Minibinder variants against a Spiribacter nicotinate-nucleotide adenylyltransferase

The starting design was a helical minibinder of 86 residues, set against a probable nicotinate-nucleotide adenylyltransferase from Spiribacter mainly by its first two helices and the loop between them. All structures here were computed rather than measured, so every effect on binding is a prediction too.

Target sequence: MALLGGTFDPVHYGHLRPAVELLEALCLAEIRLVPGHVPPHRPQPRLDAPARAGLLDTAVAGIPGLVVDRCELDRPGPSYTVDTLEHLRRSLGDQRPLCFIMGWDAFRGLMRWHQWQRLAALAHLVVVTRGGDTQALAPALDEWMRARRVRDPAALRASPSGHVLFQAVSRLEISATGIRRCLALGYSAQGLMPDAVWHELALRGCYGYPQISRAITPGRLNPRHV

Starting binder sequence: MSLVELLKELMKTVKDFLKHPEKRDGGQEKIKDSLEEYIEEIQERDLSKEEKKKAKKEAEEGLKAAKKHGEEEIAALLEEMLKALD

Structure prediction before any mutation:
């Protein structure tokens, strides 16, 4: 089992396609998508936590092996990754392999995370890489990583925790920020996410997307359907 | 909230992170994403001279703090923001 954290504001194929690739490359039965809290005071419109989690449920409904875990949304205050992993260890036990999936940029900042050295005691770290990731690690993090790095995904199944694996995935030029901007300008996100997710966003007028008022008597309307 | 007020709140978040980075997992990445979003918003809005002056003051305070704490990537984004405010 693996965890993949994110804000998913909104979820899109830039999240989903790499997750499917990871299920296959790592031979995982399940990846849990873990939506987090969004910081307040953003310049663009945002979805609240229930809406983000609901869209995420819609997104994964047709994708075997992907599920939503609301554990971080159900906790008040800041969500520390070490707490999430400890919680899962209580239900999984100490012997089952557990992976924590993170991006390259997040991994470069790992030493700033709460109790970051304990993370490898609780899980394997799967660092997702994409073409163009060329920035060096800080020397202390590089040394820590080299002591734990494996190159064969099979090593992650042979022990419960302690390894670091770099896994290349497809790079899609899709971002939540770009989607939110397009929707605020009245452009469609169709084709960037599952159709069911797009239709829900459009129907609700999320991120400032224009809604068709039922009080207006239109001449001819284009339906927003699959 | 105005963009200047939102930027003031972002700079408070940046300063708090610089003092206690362990209180927010992935805080550096989240701050960088926020700064990039604000740079784009600044480039798209027609800010008045007064709004630009106030926004530059906030960004300069954040830049000073980032340099003091050795946060080179955050400092680079704040320099980019200041250039966008010219």
């Amino acid at each position: 089992m693996a965890l993949l954290g994110g804000t998913f504001d909104p979820v899109h194929y830039g999240h989903l396609r790499p997750a499917v690739e990871l299920l296959e490359a790592l031979c995982l039965a399940e990846i849990r998508l873990v939506p987090g809290h969004v910081p307040p005071h953003r310049p663009q419109p945002r979805l609240d936590a229930p809406a983000r989690a609901g869209l995420l449920d819609t997104a994964v409904a047709g994708i075997p092996g992907l599920v939503v875990d609301r554990c971080e949304l159900d906790r008040p205050g800041p969500s520390y990754t070490v707490d999430t992993l400890e919680h899962l260890r209580r239900s999984l036990g100490d012997q089952r392999p557990l992976c924590f999936i993170m991006g390259w940029d997040a991994f470069r900042g790992l030493m700033r995370w709460h109790q970051w050295q304990r993370l490898a005691a609780l899980a394997h770290l799967v660092v997702v890489t994409r073409g163009g990731d060329t920035q060096a690690l800080a020397p202390a993090l590089d040394e820590w990583m080299r002591a734990r790095r494996v190159r064969d995904p099979a090593a992650l199944r042979a022990s419960p925790s302690g390894h670091v694996l770099f896994q290349a995935v497809s790079r899609l030029e899709i971002s939540a920020t770009g989607i939110r901007r397009c929707l605020a300008l009245g452009y469609s996100a169709q084709g960037l996410m599952p159709d069911a997710v797009w239709h829900e966003l459009a129907l609700r007028g999320c991120y400032g997307y224009p809604q068709i008022s039922r009080a207006i008597t239109p001449g001819r309307l284009n339906p927003r359907h699959v | 909230m105005s963009l200047v007020e939102l930027l003031k709140e972002l700079m408070k978040t940046v300063k708090d992170f610089l003092k206690h980075p362990e209180k927010r997992d992935g805080g550096q990445e989240k701050i960088k994403d926020s700064l990039e979003e604000y740079i784009e918003e600044i480039q798209e809005r027609d800010l008045s001279k007064e709004e630009k002056k106030k926004a530059k003051k906030e960004a300069e305070e954040g830049l000073k703090a980032a340099k003091k704490h050795g946060e080179e990537e955050i400092a680079a984004l704040l320099e980019e923001m200041l250039k966008a405010l010219d």

On the binder's first helix, L6 and E9 lay against target H41, and F17 against target R112. In the following loop, binder P21 and E22 also met R112, while D25 sat by target Y80 and W113. The second helix ran along target residues 41 to 46 and reached R180 and R181. Further along the binder, E71 and E73 formed salt bridges with target R112 and R108, respectively. Each mutant was made from and compared with the baseline, meaning the best design up to that point.

1. The first mutant changed E to K at position 37, in the binder's second helix. E37 had formed salt bridges with target R42, R46 and R180 and rested against P43 and Q44. The binder bearing K37 was predicted to underperform the baseline by a wide margin. It could not be placed reliably on the target, so its contacts were unknown. A positive side chain among arginines probably replaced attraction with repulsion. The mutation was dropped.

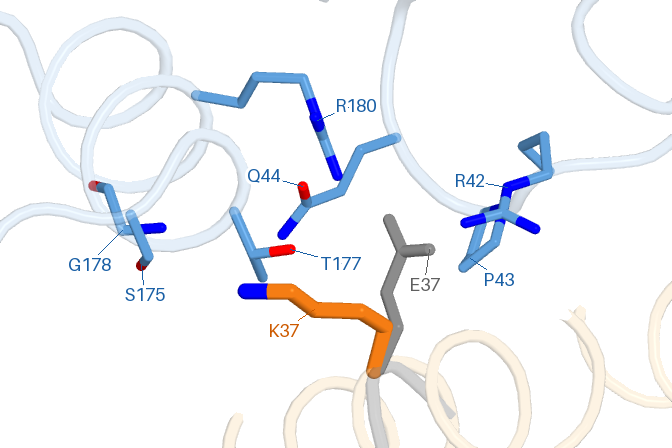
E to K at position 37, laid onto the earlier design's pose near target R42, P43 and R180, with the old side chain gray, the new one orange and target residues blue. Here and below, any dashes link polar atoms that lie close in one sampled model; the description keeps to bonds found in a majority of the models.

2. This mutant changed E to D at position 9, in the first helix, where E9 had leaned on target H41. Modelled binding held about steady. The shorter D9 only grazed H41, and binder F17 lost its contact with target R112, which suggested that neither contact contributed much. The baseline kept E9.

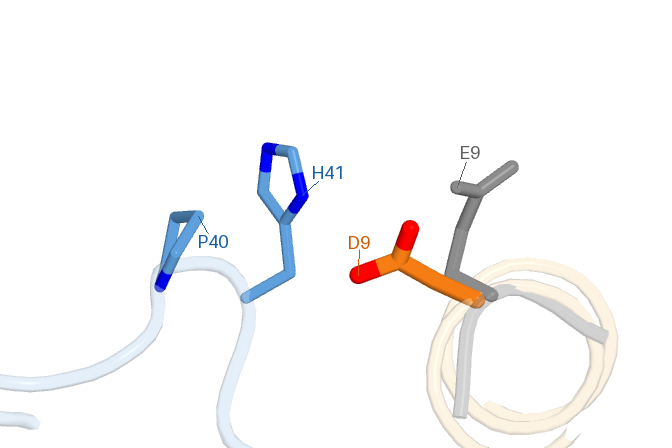
E to D at position 9, beside target P40 and H41.

3. The mutation E to N at position 37 replaced the glutamate that paired with target R42, R46 and R180 with a shorter, neutral amide. The mutant was predicted to associate less readily than the baseline. No dependable pose emerged. The loss was milder than with lysine, as would be expected if removing the negative charge cost something and reversing it cost more. The baseline was unchanged.

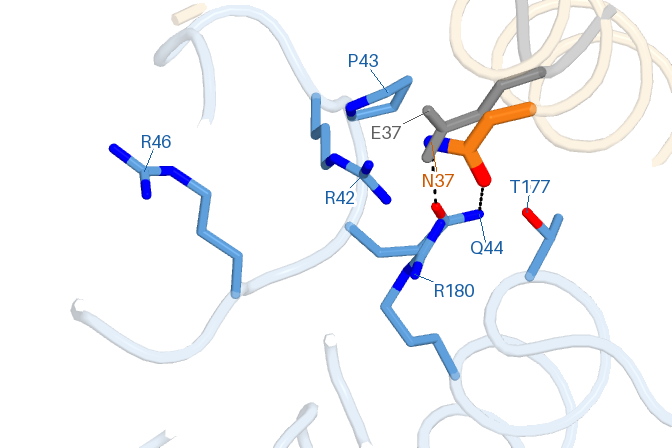
E to N at position 37, with target R42, R46 and R180.

4. This mutant changed R to W at position 24, in the loop after the first helix, where R24 had only brushed target P78 and Y80. The binder bearing W24 underperformed the baseline in the prediction and was set aside. Its placement was uncertain, so no contacts could explain the result. The bulky, rigid indole may have been hard to fit in this loop.

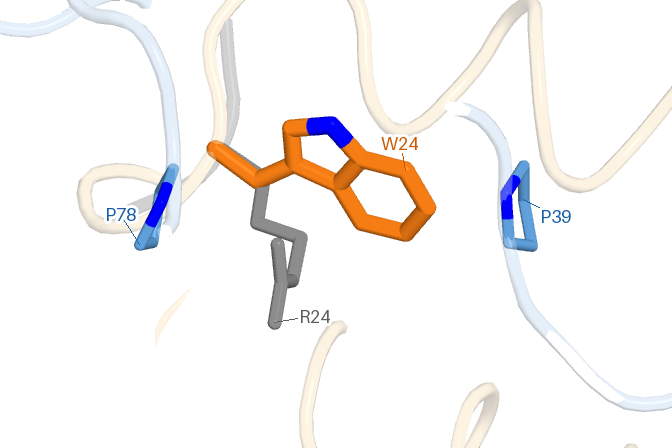
R to W at position 24, near target P39 and P78.

5. Two mutations came together in the second helix: E to D at position 37 and E to F at position 40. E37 had bridged to target R42, R46 and R180, while E40 had scarcely reached target T177. Predicted binding rose. D37 kept those salt bridges and the contact with P43, though not with Q44, and F40 lay against target R181, A184 and L185. Binder D33 gained a salt bridge to target R180, and binder E36 and E41 gained hydrogen bonds to the R181 backbone and to Q44. Binder F17 and E29 left target R112 and A106, and S34 lost its hydrogen bond to target R42. The ring plausibly covered a nonpolar patch on the target helix while aspartate preserved the charge, but neither mutation was tested alone. Both entered the new baseline.

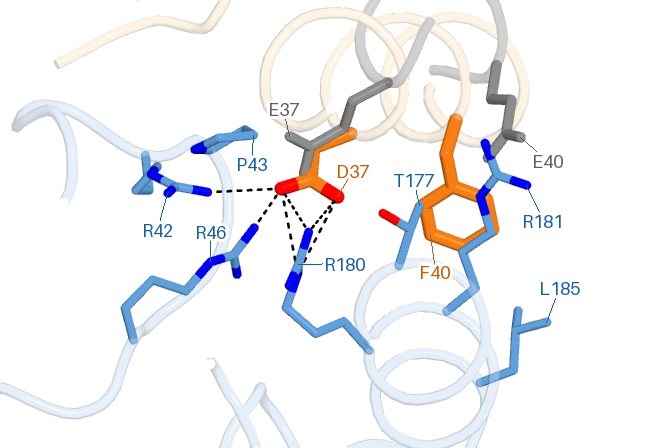
E to D at position 37 and E to F at position 40, with target R42, R46, R180, R181 and L185.

6. This mutant changed K to F at position 30, in the second helix. K30 had rested on target T7 and P39 and hydrogen-bonded to the backbone of H37. The mutant was computed to associate about as readily as the baseline. F30 lay against target P39 and R42, so the new packing may have roughly offset the lost hydrogen bond and T7 contact. K30 stayed.

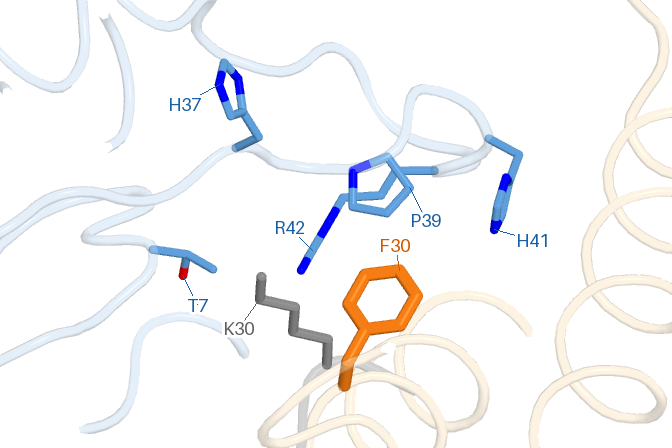
K to F at position 30, among target T7, H37, P39 and R42.

7. This mutant combined D to E at position 25 with K to L at position 32. In the loop, D25 had nestled against target Y80 and W113, hydrogen-bonding to the T81 side chain and the backbones of T81 and H114. K32, in the second helix, had no lasting target contact in this baseline. The binder bearing both was predicted to fall far short of the baseline, and it had no trustworthy pose. An extra methylene at position 25 may have pushed the carboxylate past its partners, although an effect of L32 could not be excluded. Neither mutation was kept.

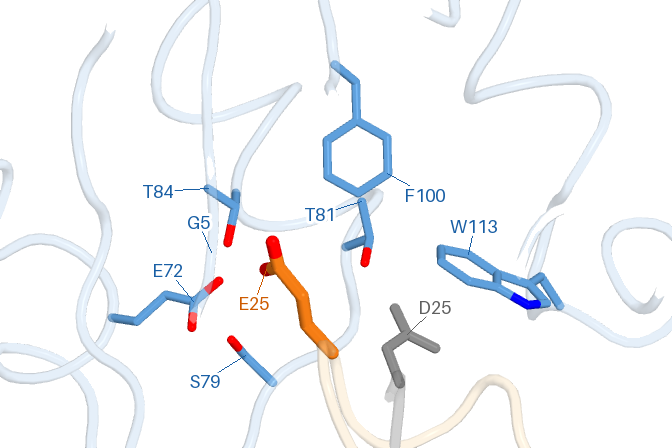
D to E at position 25, with target S79, T81, F100 and W113.

8. The loop received D to W at position 25 and G to Y at position 26. D25 had held its hydrogen bonds to target T81 and H114, and G26 had lightly touched target W113. Modelled binding dropped sharply. The binder shifted on the target, with W25 against target G5, V34, T81, F100 and W113. Y26 met target G5, G6, T7 and G36 and hydrogen-bonded to E72 and the G36 backbone. Binder E22 moved onto target Y80 and W113 and lost its backbone hydrogen bond with R112, binder E73 lost its salt bridge to R108, and F40 left A184. The large rings apparently found room at the expense of the original polar contacts, though their separate effects were unresolved. Both were discarded.

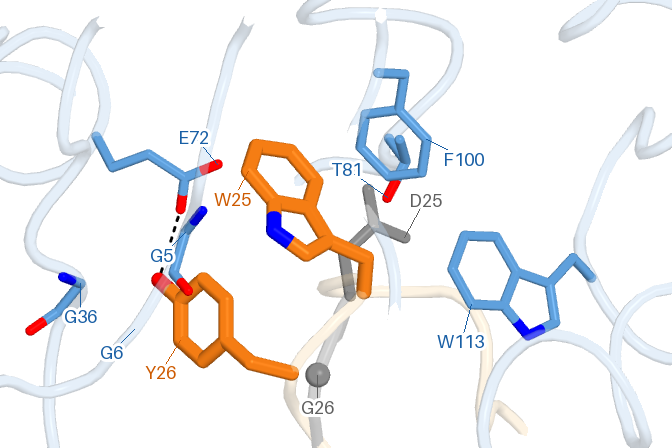
D to W at position 25 and G to Y at position 26, with the old binder laid onto the new pose near target G5, G36, T81 and W113.

9. This mutant changed L to F at position 10, in the first helix, where L10 had made no consistent contact with the target. It was predicted to associate more readily than the baseline. F10 only skimmed target P39, P40 and H41. Elsewhere, binder L3 settled on target P43, D25 gained a backbone hydrogen bond with target S79, and S34 regained its bond to target R42. The ring's own contacts seemed too light to explain the gain, so it may have acted by adjusting how the helices sat. F10 was carried forward.

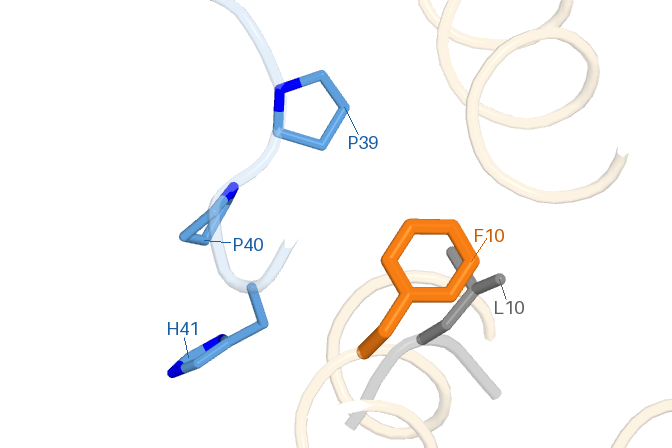
L to F at position 10, beside target P39, P40 and H41.

10. The mutation F to W at position 17 enlarged a first-helix residue that had no stable target contact in this baseline. The binder bearing W17 was predicted to perform much like the baseline. W17 reached target R112, but binder D25 lost its backbone bond with S79 and binder S34 no longer rested on R42. The new contact was perhaps worth little, or was cancelled by those losses. F17 was retained.

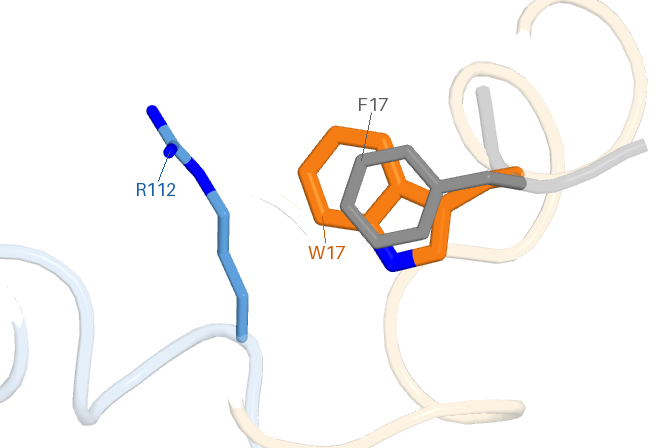
F to W at position 17, next to target R112.

11. This mutant paired Y to M at position 38 with F to D at position 40, both in the second helix. Y38 had hydrogen-bonded to the backbone of target H41 and lain on P43, and F40 had covered target R181, A184 and L185. Computed binding fell steeply. M38 still met P43 but made no hydrogen bond, and D40 traded the ring's packing for a salt bridge with R181. Binder L6 replaced L3 against P43, and binder E41 no longer rested on Q44. An ion pair was probably poor compensation for the two aromatic side chains, but the loss could not be divided between them. The baseline kept Y38 and F40.

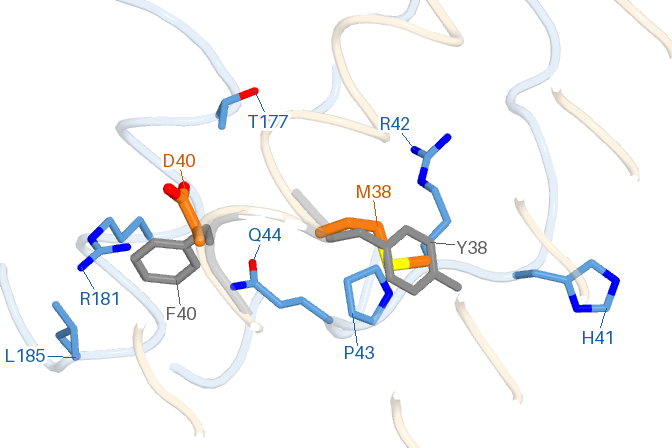
Y to M at position 38 and F to D at position 40, with target H41, P43, R181 and L185.

12. The second helix received E to Y at position 29 and D to Q at position 37. E29 had sat close to the like-charged target D105, and D37 had paired with target R42, R46 and R180. The mutant was predicted to associate far less readily than the baseline. Y29 just reached target T7, while Q37 touched P43 and hydrogen-bonded to R180 but formed no salt bridge. Binder E36 gained a hydrogen bond to target T177, and binder L3, D25 and K30 lost contacts with P43, S79 and T7, respectively. Losing the charge at position 37 was the likeliest cause, given the lysine and asparagine results, though Y29 may have contributed. Neither was adopted.

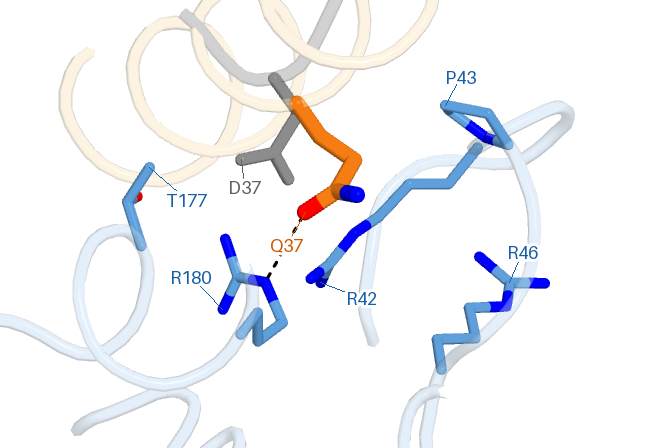
D to Q at position 37, with target R42, P43, R46 and R180.

13. This mutant changed R to M at position 24, where the loop arginine had by then made only a glancing contact with target S79. The binder bearing M24 was predicted to outperform the baseline. M24 faintly touched target P39 and Y80. Binder D25 lost its hydrogen bonds to the S79 backbone and T81 side chain, and binder S34 lost its bond to R42, so the contacts did not explain the gain. Removing a positive charge near an arginine-rich target may have helped, provided the replacement was slim and flexible, which the tryptophan tried on an earlier baseline was not. M24 joined the baseline.

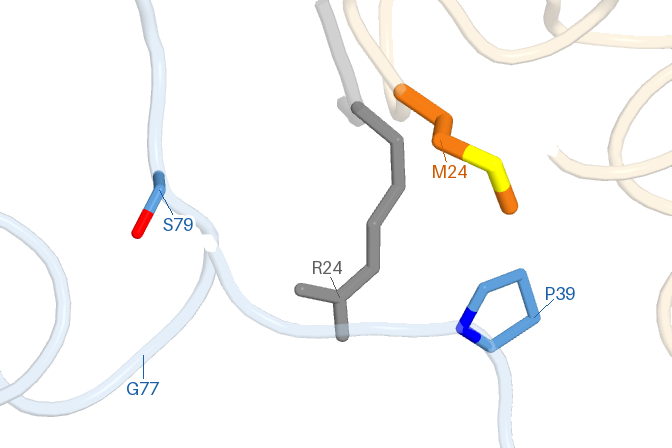
R to M at position 24, near target P39, G77 and S79.

14. This mutant combined E to H at position 9 with S to Y at position 34. E9 had lain on target H41, and S34, in the second helix, had only brushed target R42 and P43. Binding stayed about level in the model. H9 kept the H41 contact, and Y34 lay against target P39, R42 and R46 and hydrogen-bonded to the P39 backbone. Binder M24 settled on P39, but binder K30 lost its hold on T7 and H37. The gains and losses seemed to balance, and neither mutation was kept.

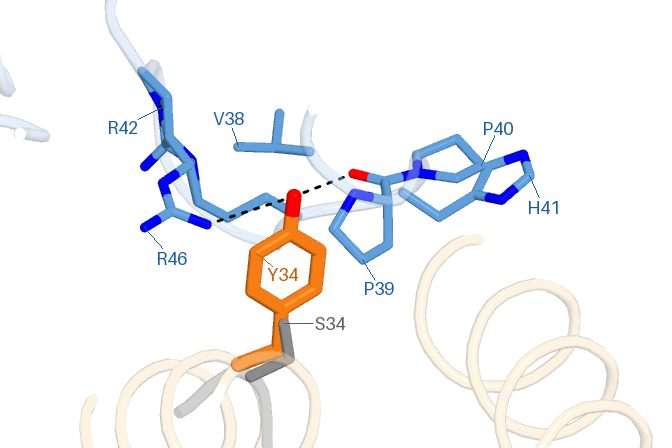
S to Y at position 34, with target P39, H41, R42 and R46.

15. The mutation E to R at position 44 reversed a charge late in the second helix, where E44 had scarcely touched target L185. The mutant was expected from the model to associate about as readily as the baseline. R44 rested on target A184, binder S34 regained its packing and hydrogen bond with R42, and binder E36 lost its bond to R181. Charge probably mattered little at this edge of the interface. E44 stayed.

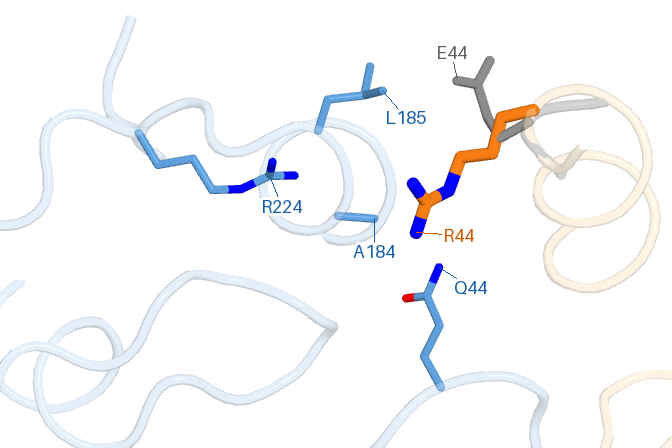
E to R at position 44, near target Q44, A184, L185 and R224.

The best design overall was mutant 13, which was predicted to bind far better than the start. It carried L to F at position 10, R to M at position 24, E to D at position 37 and E to F at position 40.

Final binder sequence: MSLVELLKEFMKTVKDFLKHPEKMDGGQEKIKDSLEDYIFEIQERDLSKEEKKKAKKEAEEGLKAAKKHGEEEIAALLEEMLKALD

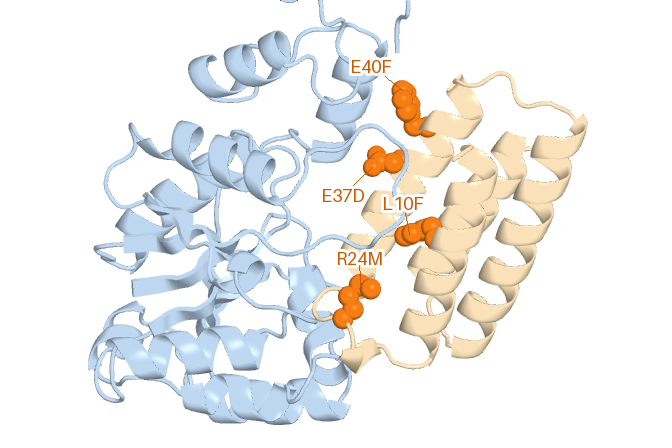
The whole final complex, with the target pale blue, the binder pale orange and the side chains that differ from the start as orange spheres.

The predictions favored an acid at binder position 37, facing the target's arginines; in the final design D37 paired with R46 and R180. Binder D33, E71 and E73 added salt bridges to target R180, R112 and R108, though they were never varied. The favored designs also had F40 on the target patch of R181, A184 and L185, Y38 bonded to the H41 backbone, and a short D25 bonded to the T81 and H114 backbones, although the evidence for each came from paired mutations. Single mutations supported phenylalanine at position 10 and a flexible, neutral methionine at position 24, despite their light contacts.

The predictions went against a neutral or positive residue at position 37, tryptophan at 24, mutants that enlarged position 25 along with 26 or 32, and replacing the rings at 38 and 40 together. The changes tried at positions 9, 17, 30, 34 and 44 made little predicted difference, even when they added contacts.